Scientist: The target is the cellobiose-specific IIA component of the PTS system from Bacillota.

Target sequence: MKFEQEIFELISHTGEARNNIFNALNEMMENNKEKSDEFLKLANQQMIEAHNMQTKLIQKDIEEDGINVSLLMVHAQDQFMTAMSEEFLVKKMIEMYGTIHALEAKVNV

Starting minibinder: MNKKQRRSLRRFLRAVKRFARVVKEVRDDGDGDESGEEQAERLLRALLLLLMTMSQFVFDLNH

A model of the two together, with the target as the first chain:
């Protein structure tokens, strides 16, 4: 299969990013902000690596006779788009949790 | 927009044009030189590139 290694790396980086994204949310919900921030940094690094692999695949499509459509490539693209959405939403959820937590502190007077 | 965002936008817009061209060619195949399976493959390849470049542009907007 053409570009199989690059496709597997895209899937791998995306999967690690998704795991770190949800770990960041879980830590924030347990009030472990420092650990949450660490997981967010790891997730961001993995998303950048996945993005770099996707760039390489696009460049190879231009230079070669195109990327072969395969279930593996479709799966890789689906996972990457899902991870982007999850990263965005989890960051918003972490922001909302911080706001809720701050408001709860004010009410407990 | 920054340079990275403009570059990924241009790649996305080219993929849109490529997809539109492939769709038109499939619709206008009056002589039937290409099989339905070959037409589907061309459409799927163009669609995949479109989705990849779209996701790159969205990534660059958020990073």

The structures and binding effects discussed here, however plausible, are computed rather than measured.

Can I order the binder replacement Met54→Leu without worrying about losing binding?

Colleague: Yes, predicted binding holds steady. Met54, on the binder's second helix, only grazes target Met81, and leucine makes no lasting contact, so little seems to be at stake. The starting design remains our template.

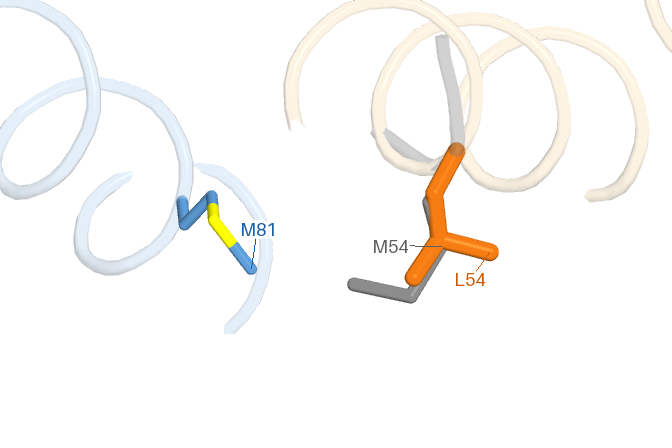
Met54→Leu near target Met81, with the old side chain gray, the new one orange and target residues blue. Here and below, any dashes link polar atoms that lie close in one sampled model; a bond that most other predictions lack is treated as absent in the text.

Scientist: Is Val16→Ile + Leu49→Met an upgrade or a downgrade?

Colleague: Neither; the prediction is a sideways move. Position 16, on the first helix, has no steady contact either way. On the second helix, Leu49 rests against target Ile58, while methionine also reaches Asp61 and Ile67. Binder Leu48 and Thr53 gain contacts, but Met52 loses target Ile67. The template stays.

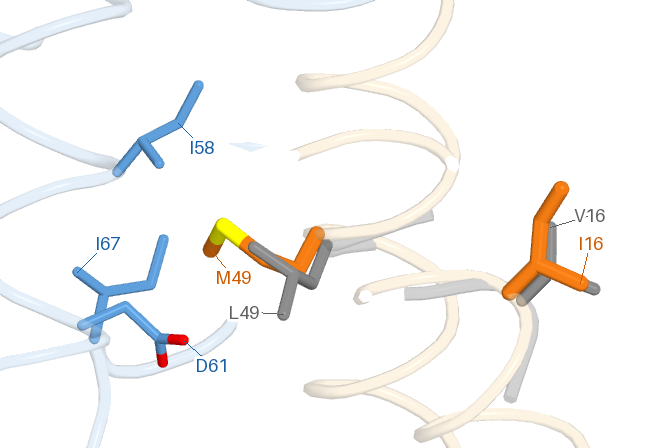
Val16→Ile + Leu49→Met, with target Ile58, Asp61 and Ile67.

Scientist: If His63→Arg were made, would binding suffer?

Colleague: No, it is predicted to improve. At the binder's tail, histidine hydrogen-bonds to target Glu87. The longer, positive arginine forms a salt bridge there and a hydrogen bond to target Asn44, apparently outweighing the like charge of target Lys91 nearby. This design becomes the template.

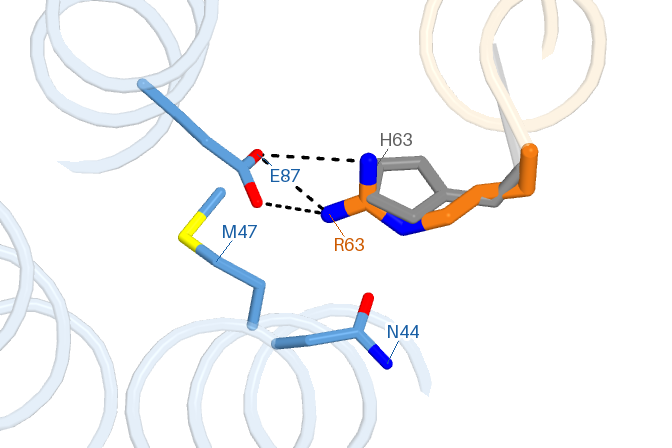
His63→Arg, with target Asn44, Met47 and Glu87.

Scientist: Pick the word for binding with Leu48→Val + Met52→Glu: stronger or weaker?

Colleague: Much weaker, by prediction, so neither is kept. In the template, both second-helix residues lie against target Met73 and Gln77, and Met52 also meets target Leu57 and Ile58. The variant cannot be placed reliably. Burying a charge in that greasy patch is probably costly, though shortening Leu48 may contribute.

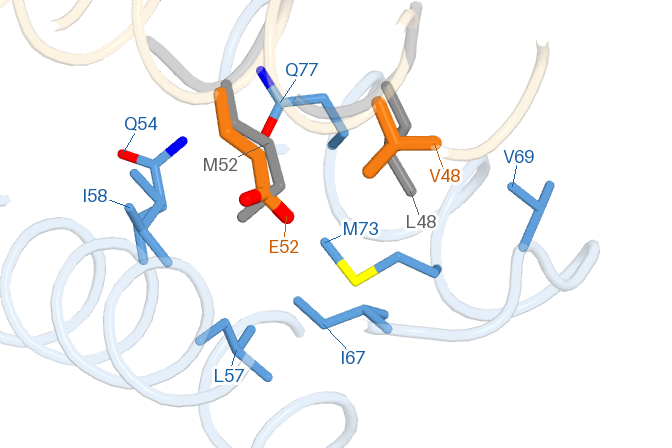
Leu48→Val + Met52→Glu laid onto the template's pose, with target Leu57, Ile58, Met73 and Gln77.

Scientist: Can I order Arg45→Leu without losing binding?

Colleague: Yes, binding is expected to hold. Arg45, on the second helix, hydrogen-bonds to the backbone of target Asp65 and touches Gly66 and Ile67. Leucine instead leans on target Ile67 and Val69, while binder Leu49 loses target Ile58. It looks like an even trade, and the template stays.

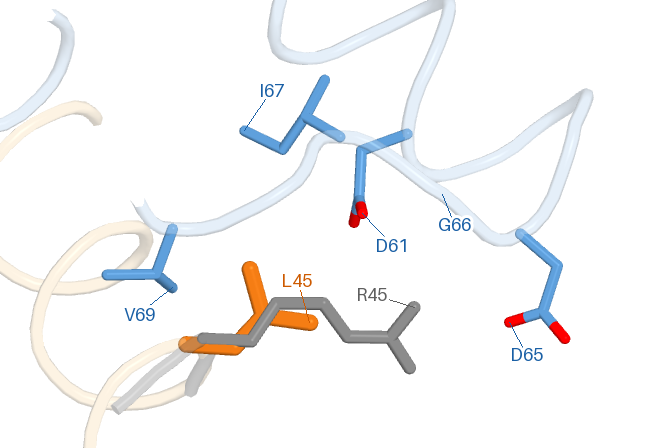
Arg45→Leu, with target Asp65, Gly66, Ile67 and Val69.

Scientist: Upgrade or downgrade for Arg11→His?

Colleague: Neither, as modelled. From the first helix, arginine just brushes target Gln59, and histidine just brushes target Ile58 and Ile62. Neither gets much grip, and we keep the template.

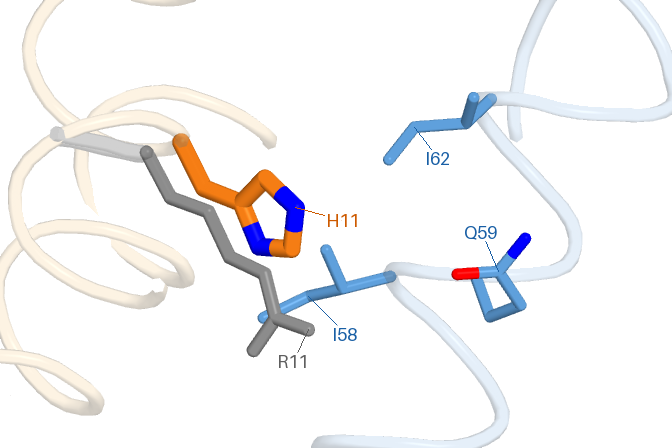
Arg11→His, with target Ile58, Gln59 and Ile62.

Scientist: Would binding suffer with Leu51→Val?

Colleague: No, it is predicted to stay level. Leu51, on the second helix, makes a backbone hydrogen bond to target Gln77. Valine instead sits against target Gln77 and Met81, which may compensate. The template is unchanged.

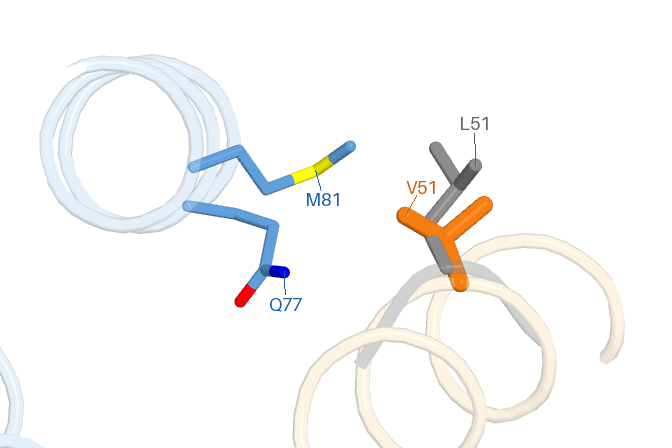
Leu51→Val, with target Gln77 and Met81.

Scientist: Stronger or weaker with Arg45→Glu + Arg63→Ala?

Colleague: Weaker, in the prediction. Glu45 touches target Val69 but lacks arginine's hydrogen bond, and Ala63 gives up target Asn44 and Glu87. Binder Phe59 also loses target Phe80. The missing salt bridge is a plausible cause, but the replacements aren't separated, and neither goes forward.

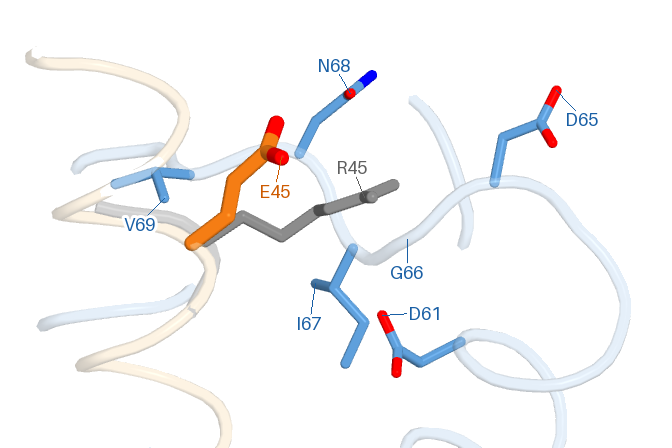
Arg45→Glu, with target Asp61, Asp65, Gly66, Ile67 and Val69.

Scientist: Can I safely order Arg45→Tyr + Gln56→Tyr?

Colleague: No, predicted binding drops sharply, so the template stands. Gln56, on the second helix, hydrogen-bonds to target Thr55 and nestles among His51, Gln54 and Ile58, while binder Arg45 holds the target's loop. No trustworthy bound structure emerges for the variant. Tyrosine may be too bulky at 56, but either replacement could be responsible.

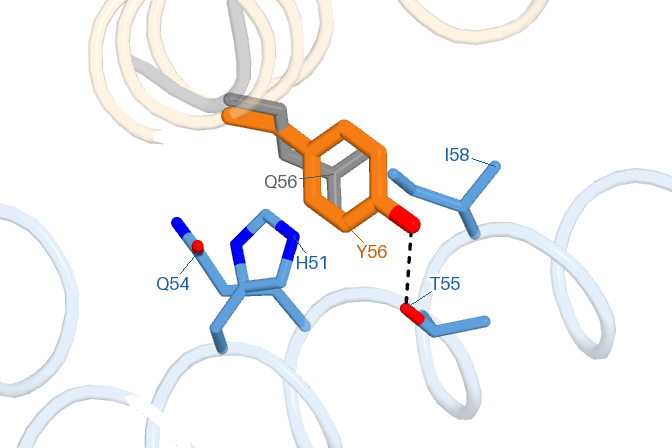
Gln56→Tyr, with target His51, Gln54, Thr55 and Ile58.

Scientist: Is Arg11→Trp + Arg45→His an upgrade or a downgrade?

Colleague: A predicted upgrade, and the new template. Where Arg11 hardly reaches the target, tryptophan's broad ring covers target Thr55, Ile58, Gln59 and Ile62. His45 exchanges arginine's loop contacts for a hydrogen bond to target Asp61. Binder Leu49 and Gln56 lose some packing. The ring's coverage is an attractive explanation, but the credit belongs to the pair.

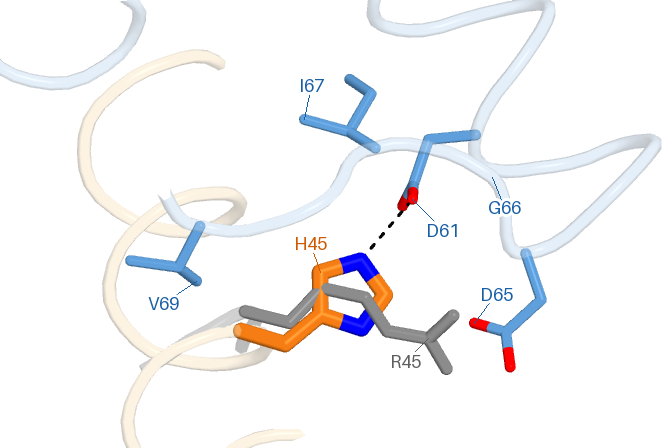
Arg45→His, with target Asp61, Asp65, Gly66 and Ile67.

Scientist: If Leu48→Ile + Phe59→Tyr were made, would binding suffer?

Colleague: Yes, modelled binding suffers. Ile48 keeps target Met73 and adds Val74. Tyr59, late in the second helix, keeps target Met47, His51, Phe80 and Met84 but loses the target's Ile48. Binder Gln56 gains a hydrogen bond, and Leu51 loses its own. The hydroxyl may suit this largely nonpolar patch poorly, or isoleucine's branching may strain the helix. Neither is kept.

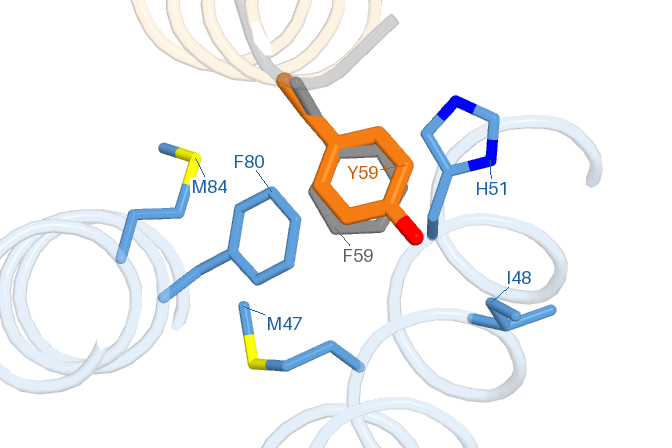
Phe59→Tyr, with target Met47, Ile48, His51, Phe80 and Met84.

Scientist: Which word fits Ser55→Phe + Arg63→Val: stronger or weaker?

Colleague: Far weaker, as computed. Ser55, on the second helix, hydrogen-bonds to target Gln54 and Gln77. Phenylalanine packs more widely but cannot make those bonds, and Val63 loses target Asn44 and Glu87. Neighboring contacts shift too. Extra nonpolar contact seemingly fails to repay the polar losses, though each position's share is unknown. The template stays.

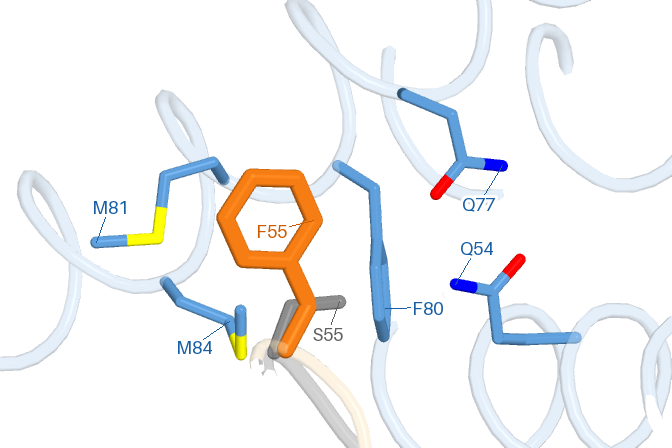
Ser55→Phe, with target Gln54, Gln77, Phe80, Met81 and Met84.

Scientist: Can I order Leu44→Ala without worrying about binding?

Colleague: Yes, it is expected to hold steady. Both side chains touch target Val69 from the second helix, so leucine's extra bulk seems dispensable. The template keeps leucine.

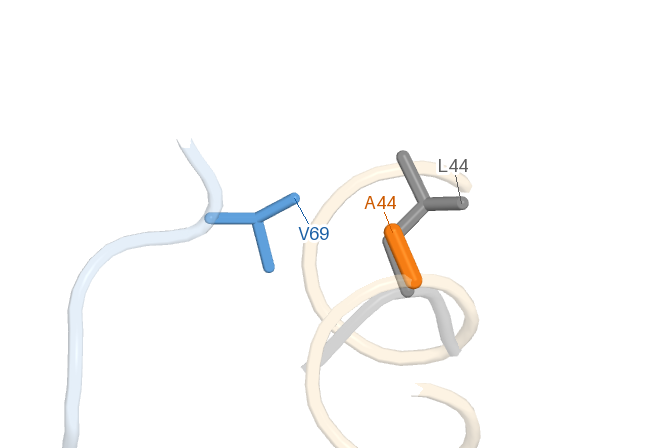
Leu44→Ala, with target Val69.

Scientist: Would Val58→Ile be an upgrade or a downgrade?

Colleague: A sideways move, by prediction. Either residue rests on target Met84 from the second helix, and the extra carbon finds no new partner. Valine stays.

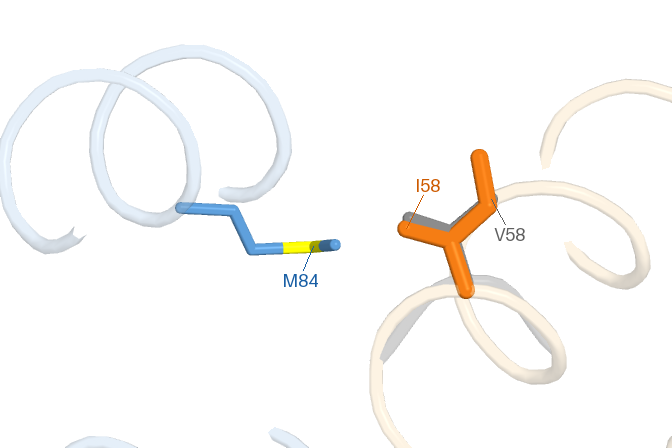
Val58→Ile, with target Met84.

Scientist: Would binding suffer with Leu49→Met alone?

Colleague: No, predicted binding improves greatly, making this the template. Leu49 now only skims target Ile58 and Asp61, whereas the longer, flexible methionine settles against both. Binder Arg14 gains target Ile62, Leu48 gains target Val74, Met52 trades target Met73 for Gln54, and Phe59 loses target Met84.

Methionine brings no gain alongside Val16→Ile in the starting design, so its benefit apparently depends on the surrounding sequence. The contacts don't settle why.

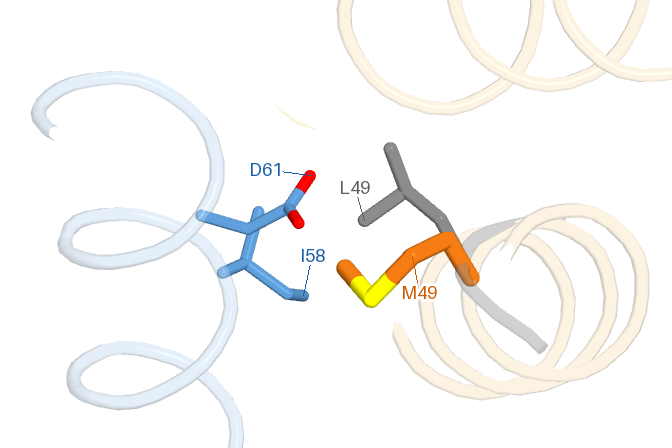
Leu49→Met, with target Ile58 and Asp61.

Scientist: And Val58→Ile on this template: stronger or weaker?

Colleague: Neither; computed binding is about equal. Both residues again touch only target Met84, so valine remains.

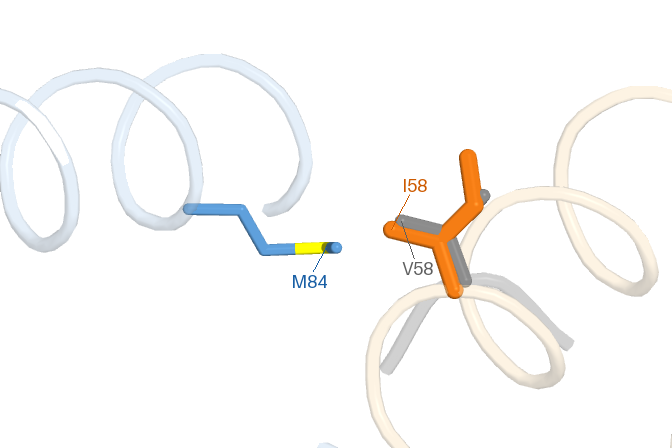
Val58→Ile, with target Met84.

Scientist: Which design comes out best overall?

Colleague: The one carrying Arg11→Trp + Arg45→His + Leu49→Met + His63→Arg. It is predicted to bind far better than the start, with a confidently modelled interface.

Final sequence: MNKKQRRSLRWFLRAVKRFARVVKEVRDDGDGDESGEEQAERLLHALLMLLMTMSQFVFDLNR

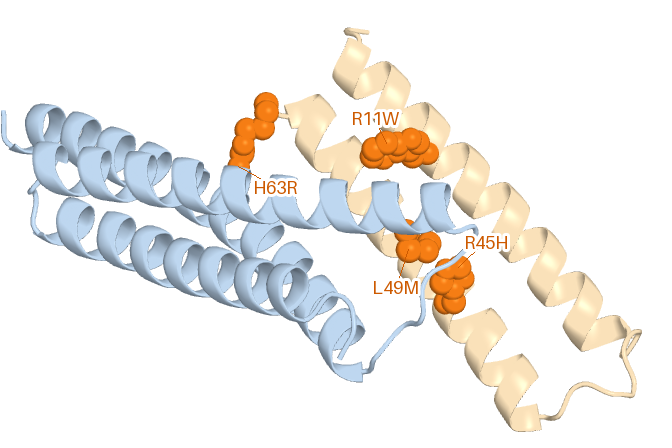
The whole final complex, with the target pale blue, the binder pale orange and side chains that differ from the start as orange spheres.

Scientist: What does this target want from a binder?

Colleague: The predictions favor a nonpolar core along the binder's second helix: Leu48 against target Met73 and Val74, Met49 and Met52 around target Ile58, and Phe59 against target Met47, Ile48 and Phe80. They also favor a broad aromatic at 11 together with a hydrogen-bonding histidine at 45.

Around that core, they favor matched polar side chains: small Ser55 bonding to target Gln54 and Gln77, Gln56 and Asp60 to target His51, and Arg18 and Arg63 forming salt bridges with target Asp61 and Glu87, respectively.

Binder positions 44, 51, 54 and 58 tolerate the nonpolar replacements tried, without gain. The predictions argue against a charge at 52, bulky rings at 55 or 56, beta-branched residues at 48, tyrosine at 59 and removing Arg63, although each of those warnings comes from paired replacements.